# Mutating a nanobody against a bacterial DUF2442 protein

The target is a bacterial DUF2442 domain-containing protein, possibly just one domain of it.

Target sequence: MNPRVKFVNPTNNYQLMLEFTNGEWGVYDCKHLLNDGAYQAWRDIDYFRQVTVADGTLKWPQQQTINPDTLYLDSHKQ

The binder is a 124-residue nanobody, numbered sequentially along its chain rather than by an antibody convention.

Starting design: QVKLEESGGGLVQAGGSLRLSCAASERLSSRSAVAWFRQAPGAEREFVAVISWGNGITYYADSVKGRFTISRDNAKVTVYLQMNNLKREDTAVYFCAVQLRPRNPLDPEKYDYWGQGTQVTVSS

The predicted pose of the binder on its target:
Amino acid sequence: MNPRVKFVNPTNNYQLMLEFTNGEWGVYDCKHLLNDGAYQAWRDIDYFRQVTVADGTLKWPQQQTINPDTLYLDSHKQ
Amino acid sequence: QVKLEESGGGLVQAGGSLRLSCAASERLSSRSAVAWFRQAPGAEREFVAVISWGNGITYYADSVKGRFTISRDNAKVTVYLQMNNLKREDTAVYFCAVQLRPRNPLDPEKYDYWGQGTQVTVSS
Repeated sequence: MNPRVKFVNPTNNYQLMLEFTNGEWGVYDCKHLLNDGAYQAWRDIDYFRQVTVADGTLKWPQQQTINPDTLYLDSHKQ
Repeated sequence: QVKLEESGGGLVQAGGSLRLSCAASERLSSRSAVAWFRQAPGAEREFVAVISWGNGITYYADSVKGRFTISRDNAKVTVYLQMNNLKREDTAVYFCAVQLRPRNPLDPEKYDYWGQGTQVTVSS
């Protein structure tokens, strides 16, 4: 099982700094998802910044989420 | 024990530039990361930027992104912070810090060794 996210810090340019349960930290770039209808609400940057960690991944108030394995595998980790 | 020595601070006019250096006393592993934090009088230490030693992944506080660039020189075991378009709110003591293994880079309590700090003062 891939490590799960345990900390998130959003930026004003649609990046997320993440720390995972194995201690790794990295950056996940969400810009590619802005053209996906499921994530249209993110175009309001103040909304995007409301992300929290939930259930081993990320959740936004309108229930957007990212697959937890995708989140780990696609993050640029140190 | 890793000793960190900051240099490059000083007085600069708003809109100006400075480059800070942080030299480490010994080689760093690929698991290490080096960050800059800053502290203005009466404020808590604030994360500025981090670079991973192994693969050069960087992350910046929103307040400095686009103006500051963190970089490293492996041969000199030195990390730099190029600070452009300086503003009065950038006035602070700047500290470099190293974490020897990956942990939350935004949390100052997750850093193992700290430099003594270098003063940056931005005048109007």

The site centres on target strands bearing Phe7, Asn9, Met17, Glu19, Trp25 and Val27, with loops around Thr11 and Gln78 alongside. The nanobody meets it mainly through its CDR2 and CDR3 loops, while framework Asp62 forms a salt bridge with target Arg49. All structures and binding effects here are computed, not measured.

Each mutant is built from and compared with the working design, the best so far. Mutations always refer to the binder.

## 1. Ser52Arg/Arg103Glu

This mutant comes out far behind in the prediction. In the starting design, CDR2 Ser52 rests against target Gln78, and CDR3 Arg103 only grazes target Glu19, Gly23 and Trp25. The mutant has no reliable placement. Arginine may crowd position 52, or the new glutamate may repel target Glu19; the pair cannot separate these explanations.

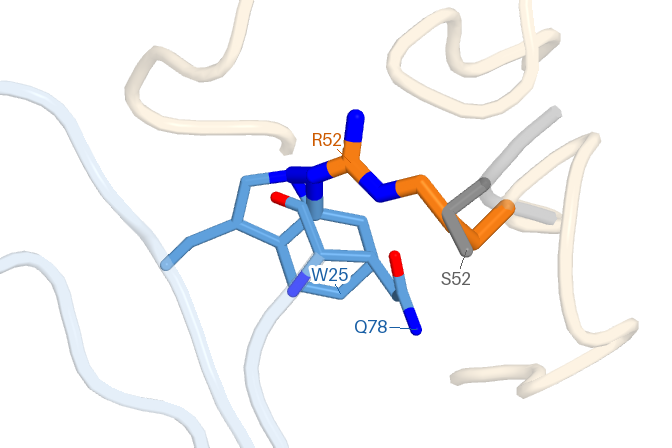
Ser52Arg near target Trp25 and Gln78, with the old side chain gray, the new one orange and target residues blue. Only one of the repeated predictions is pictured each time, with dashes for its possible hydrogen bonds; the description keeps to bonds found in a majority of the models.

## 2. Arg31Gln

Predicted affinity decreases. CDR1 Arg31 makes a backbone hydrogen bond to target Gln78, whereas Gln31 brushes target Asn12 and Asn13 in a different pose. Glutamine has the same backbone, so the contacts alone do not explain the shift. The starting design stays.

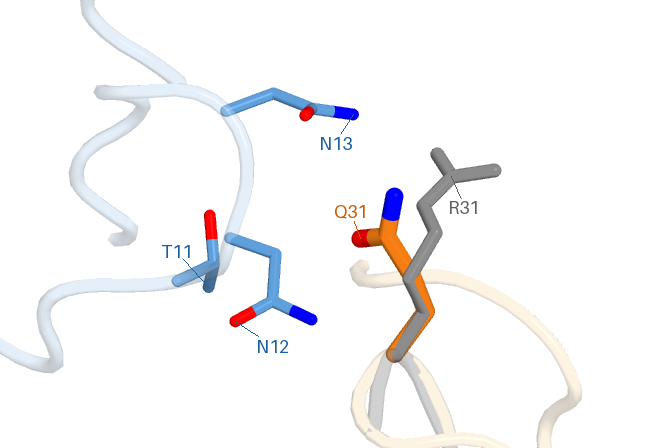
Arg31Gln near target Thr11, Asn12 and Asn13, with the old binder laid onto the new pose.

## 3. Tyr59Arg

The prediction puts this mutant far behind. CDR2 Tyr59 hydrogen-bonds to both the backbone and side chain of target Asn9 and lies against target Thr11, Met17 and Val27. With arginine, no dependable pose emerges. A flexible, charged chain probably substitutes poorly for a ring on this partly hydrophobic patch.

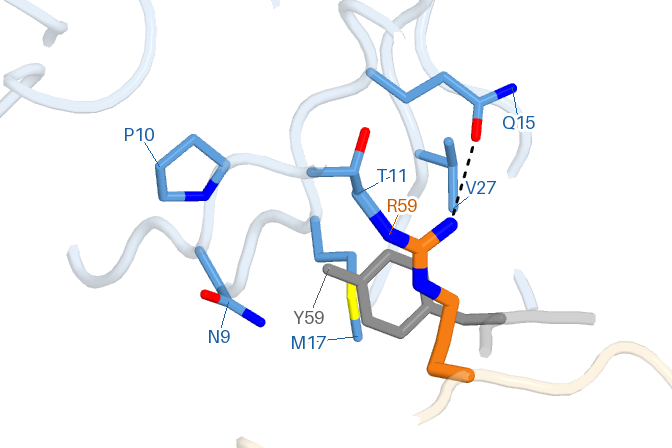
Tyr59Arg beside target Asn9, Thr11, Met17 and Val27.

## 4. Arg31Leu/Tyr59Asn

Predicted affinity decreases sharply. The mutations touch both the CDR1 link to target Gln78 and the CDR2 contacts around target Asn9, and the binder's position becomes uncertain. This pair alone cannot show which matters more.

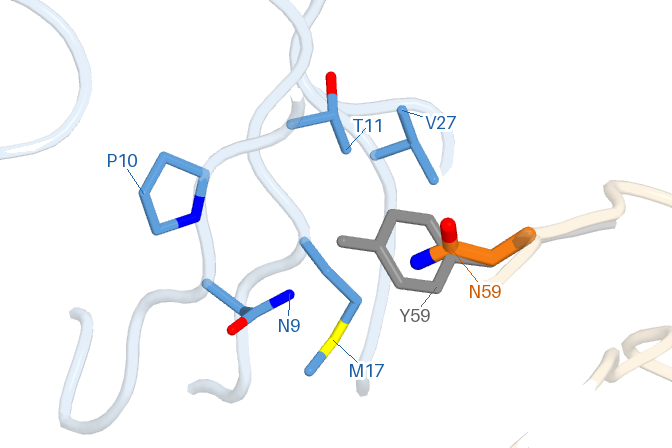
Tyr59Asn near target Asn9, Met17 and Val27, with the mutant laid onto the earlier pose.

## 5. Tyr59Asn

Alone, this mutation also comes out far behind in the prediction, with no credible pose. Asparagine can hydrogen-bond, but is probably too short to reach target Asn9 and cover Met17 as tyrosine does. It suffices to account for mutant 4, leaving the effect of Arg31Leu unknown.

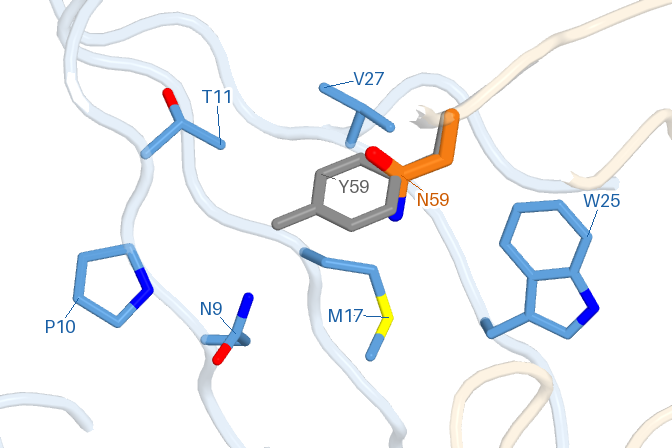
Tyr59Asn near target Asn9, Thr11, Met17 and Trp25, with the mutant laid onto the earlier pose.

## 6. Tyr59Phe/Pro105Phe

A large decrease in predicted affinity follows. Phe59 keeps the ring but lacks the hydroxyl available for bonding to target Asn9. In CDR3, a bulky side chain replaces the compact Pro105, which sits on target Met17 and Trp25. Either could explain why the complex no longer models convincingly.

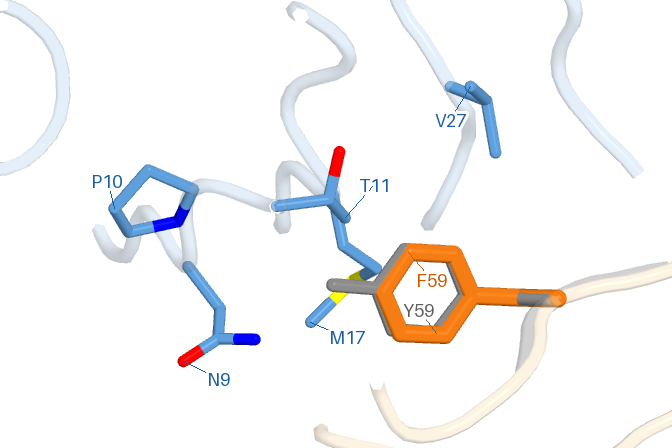
Tyr59Phe near target Asn9, Met17 and Val27, with the mutant laid onto the earlier pose.

## 7. Ile57Leu

Predicted affinity increases. CDR2 Ile57 contacts target Trp25; Leu57 keeps that contact and also reaches target His76, Lys77 and Gln78. Leucine branches farther from the backbone, which seems to let it span the strand and the target's C-terminal tail. Although binder Arg31 loses its hydrogen bond to target Gln78, this becomes the working design.

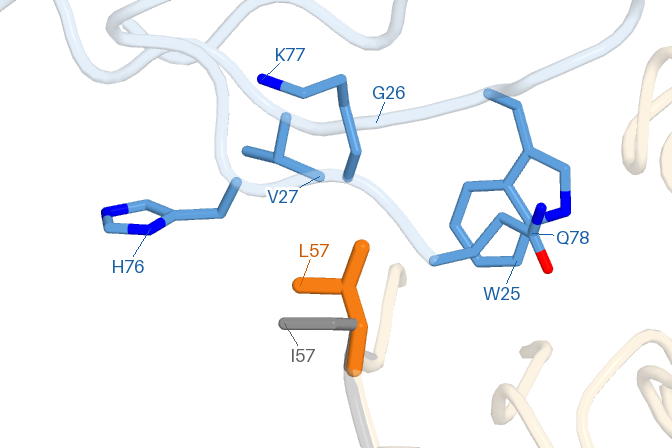
Ile57Leu among target Trp25, His76, Lys77 and Gln78.

## 8. Tyr59Trp

Predicted affinity is about unchanged. Like tyrosine, Trp59 hydrogen-bonds to target Asn9 and contacts Thr11 and Met17, and its larger ring extends to target Gln15, Leu16 and Val27. However, the bond to the Asn9 backbone disappears, as does binder Asp62's packing against target Asn12. Gains and losses may cancel, and the working design keeps tyrosine.

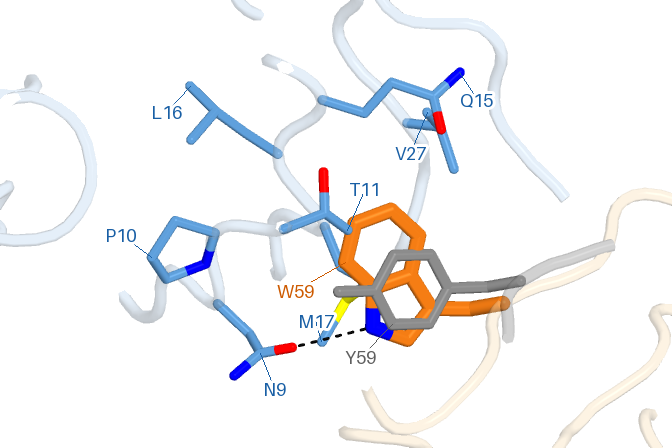
Tyr59Trp beside target Asn9, Gln15, Leu16, Met17 and Val27.

## 9. Asn55Ala/Tyr59Trp

This pair comes out ahead in the prediction. CDR2 Asn55 bonds to the backbone of target Lys77 and leans on Gln78, while Ala55 merely skims that tail. Trp59 repeats its broad coverage. Binder Ser52 gains target Trp25, Leu57 trades target Lys77 for Gly26, and Asp62 loses its Thr11 contact and its bond to the Asn12 backbone.

Since Tyr59Trp alone is neutral, the gain points to Asn55Ala, at least alongside tryptophan. The smaller residue may let CDR2 settle differently. Both mutations enter the working design.

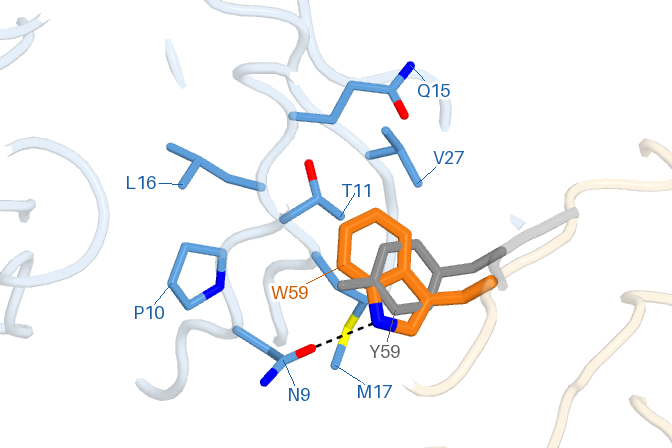
Tyr59Trp beside target Asn9, Thr11, Gln15, Met17 and Val27.

## 10. Asn104Gly/Leu106Ile

Predicted affinity decreases steeply. CDR3 Asn104 rests on target Phe7 and Glu19 and makes a backbone hydrogen bond to the latter; Gly104 is left with only glancing contacts. Ile106 retains leucine's partners, target Phe7, Asn9 and Met17. Binder Ser52 and Gln99 both lose target Trp25. The contacts suggest that glycine loosens the loop, but neither mutation is tested alone.

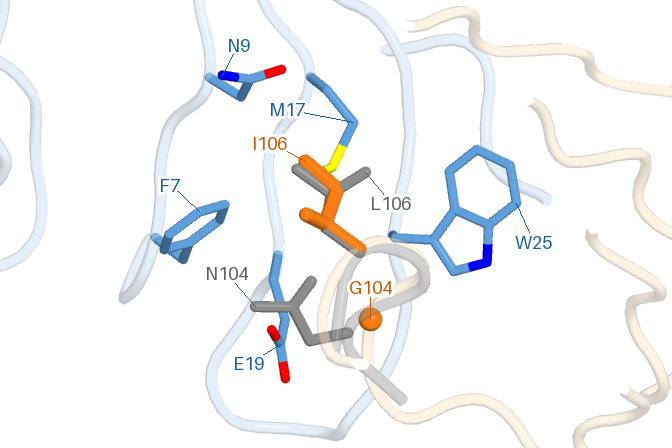
Asn104Gly/Leu106Ile near target Phe7, Asn9, Met17 and Glu19.

## 11. Arg103Leu/Asn104Arg

The mutant falls far behind in the prediction and has no well-defined pose. Arg103 makes only light contact, while Asn104 fits against target Phe7 and Glu19. Arginine at 104 could in principle pair with that glutamate, but may be too large here. Leu103 may also contribute.

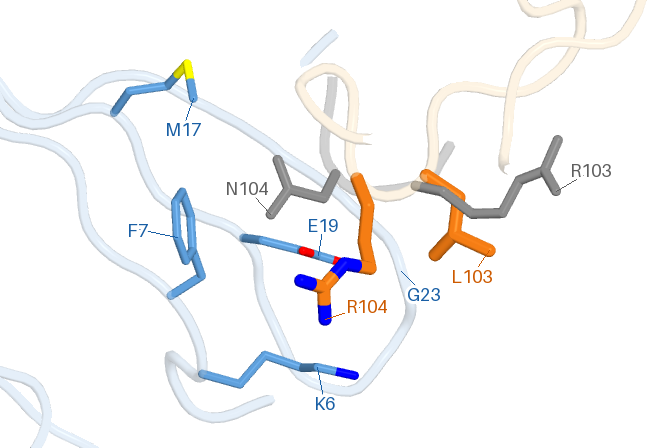
Arg103Leu/Asn104Arg near target Phe7, Glu19 and Gly23.

## 12. Ala33Ser/Pro108Glu

Here predicted affinity increases. CDR1 Ala33 hardly reaches target Trp25, whereas Ser33 hydrogen-bonds to it. Binder Gln99 gives up its own bond to that tryptophan, and Ser52 loses contact with it. CDR3 position 108 has no persistent target contact with either side chain. The serine bond is the visible explanation, but Glu108 could act through loop shape or charge. Both are carried forward.

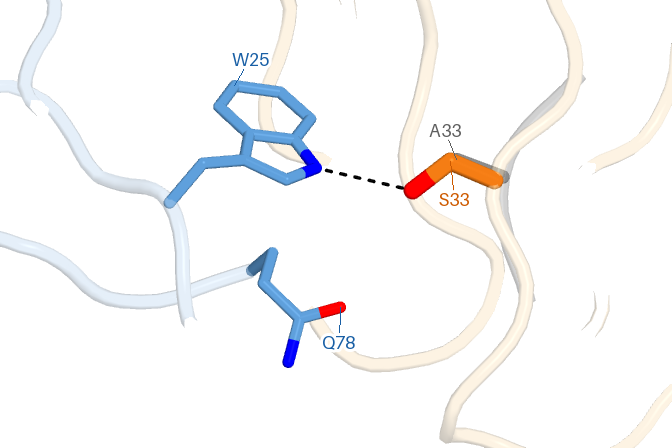
Ala33Ser near target Trp25 and Gln78.

## 13. Ser33Pro/Leu106Val

This combination lands far behind in the prediction, without a trustworthy pose. Proline removes the hydroxyl that can bond to target Trp25 and constrains the CDR1 backbone. Valine shortens the side chain that covers target Phe7, Asn9 and Met17. Either loss could be responsible.

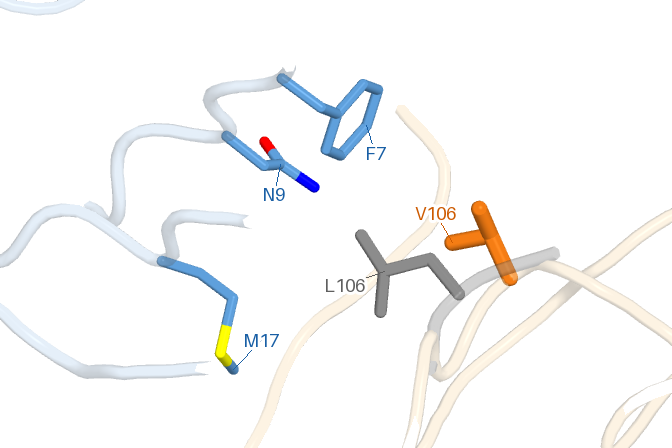
Leu106Val beside target Phe7, Asn9 and Met17.

## 14. Pro105Gly

Predicted affinity decreases greatly, and the binder cannot be placed with confidence. Pro105 lies against target Met17 and Trp25. Glycine removes both that nonpolar surface and the ring's restraint on CDR3, so proline probably serves fit and loop shape together.

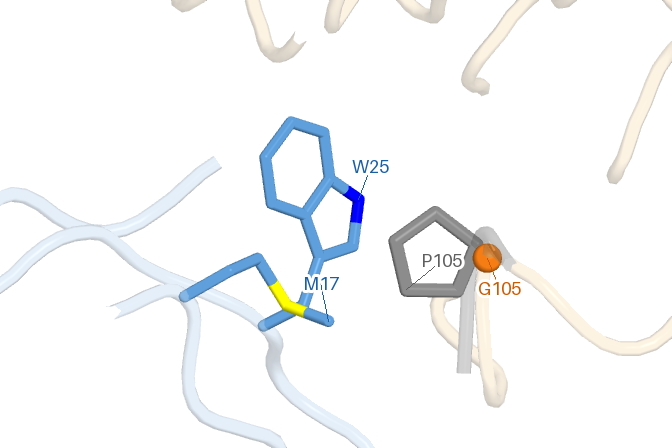
Pro105Gly near target Met17 and Trp25, with the mutant laid onto the earlier pose.

## 15. Leu57Asp/Asn104His

The prediction leaves this mutant far behind, its pose unresolved. Leu57 now spans target Trp25 to Val27 and His76 to Gln78, where a partly buried carboxylate would probably be costly. Histidine may also fit poorly where Asn104 meets target Phe7 and Glu19. Their separate effects are unknown.

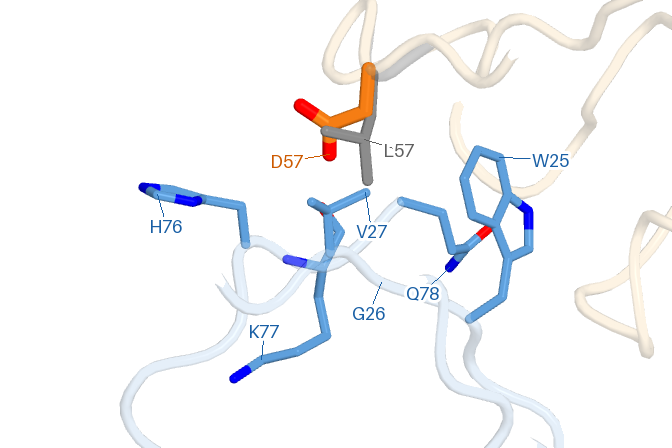
Leu57Asp among target Trp25, Val27, His76 and Gln78, with the mutant laid onto the earlier pose.

## 16. Arg103Gln/Pro105Ala

The result is a large decrease in predicted affinity, with no reliable arrangement of the complex. In the working design, Arg103 bonds backbone to backbone with target Gly23, which glutamine could also do. Alanine offers target Met17 and Trp25 less than proline does. Mutant 14 makes position 105 the likelier cause, without excluding 103.

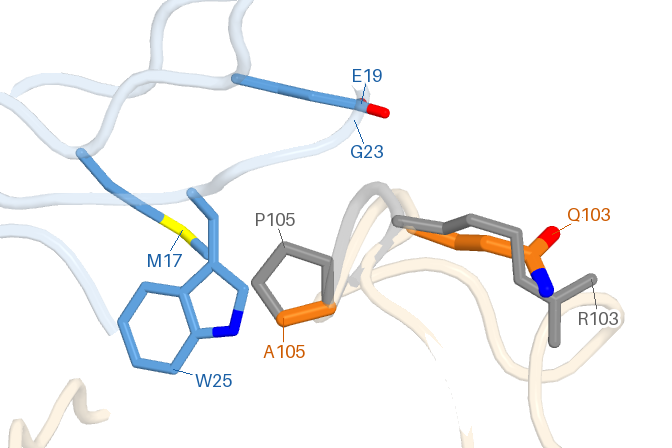
Arg103Gln/Pro105Ala near target Met17, Glu19, Gly23 and Trp25.

## 17. Arg31Lys

Predicted affinity holds about level. Arg31 by now only brushes target Gln78, and lysine does the same while preserving the positive charge. The working design keeps arginine.

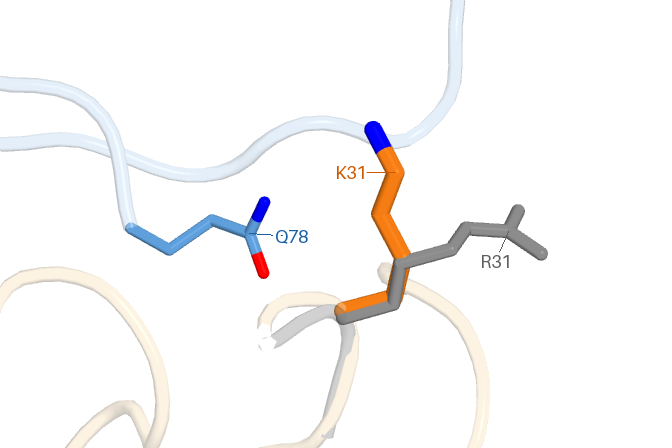
Arg31Lys beside target Gln78.

## 18. Leu57Ala/Leu100Val

This mutant comes out far behind in the prediction and lacks a convincing pose. Alanine is probably too small to fill leucine's place between target Trp25 and the tail. CDR3 Leu100 has no lasting target contact, but valine could still disturb the loop, so the loss cannot be assigned to position 57 alone.

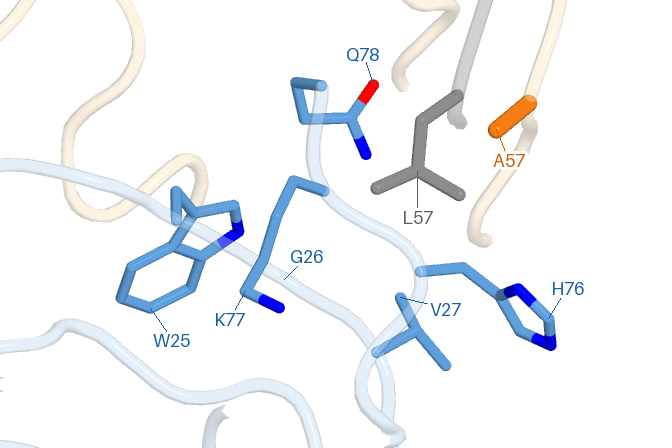
Leu57Ala among target Trp25, Val27, His76 and Gln78.

## The final design

The best design is mutant 12, carrying Ala33Ser/Asn55Ala/Ile57Leu/Tyr59Trp/Pro108Glu. It comes out far ahead of the start in the prediction, with a confidently modelled interface.

Final sequence: QVKLEESGGGLVQAGGSLRLSCAASERLSSRSSVAWFRQAPGAEREFVAVISWGAGLTWYADSVKGRFTISRDNAKVTVYLQMNNLKREDTAVYFCAVQLRPRNPLDEEKYDYWGQGTQVTVSS

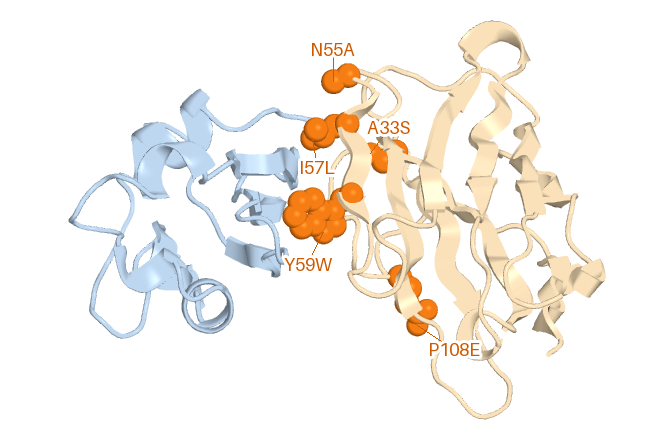
The final complex, with the target pale blue, the binder pale orange and side chains that differ from the start as orange spheres.

## What this target wants from a binder

In CDR2, the predictions favor leucine at 57, bridging target Trp25 and the C-terminal tail. At 59 they favor an aromatic residue, tyrosine or tryptophan, that can hydrogen-bond to target Asn9 while covering Met17. Alanine at 55 is preferred to asparagine alongside Trp59. In CDR1, Ser33 supplies a small polar partner for target Trp25, though it is tested only together with Glu108.

In CDR3, the predictions favor retaining compact, polar Asn104 by target Phe7 and Glu19, rigid Pro105 on Met17 and Trp25, and hydrophobic Leu106 over Phe7 and Met17. Only proline has support from a single mutation. At the edge, binder Asp62 pairs with target Arg49 and Lys65 bonds to target Asn13, but neither is varied.

The clearest things to avoid are arginine or asparagine at 59 and glycine at 105; glutamine at 31 carries a smaller predicted cost. Paired mutations also caution against a small or acidic residue at 57, a bulky one at 52, and reshaping positions 103 to 106.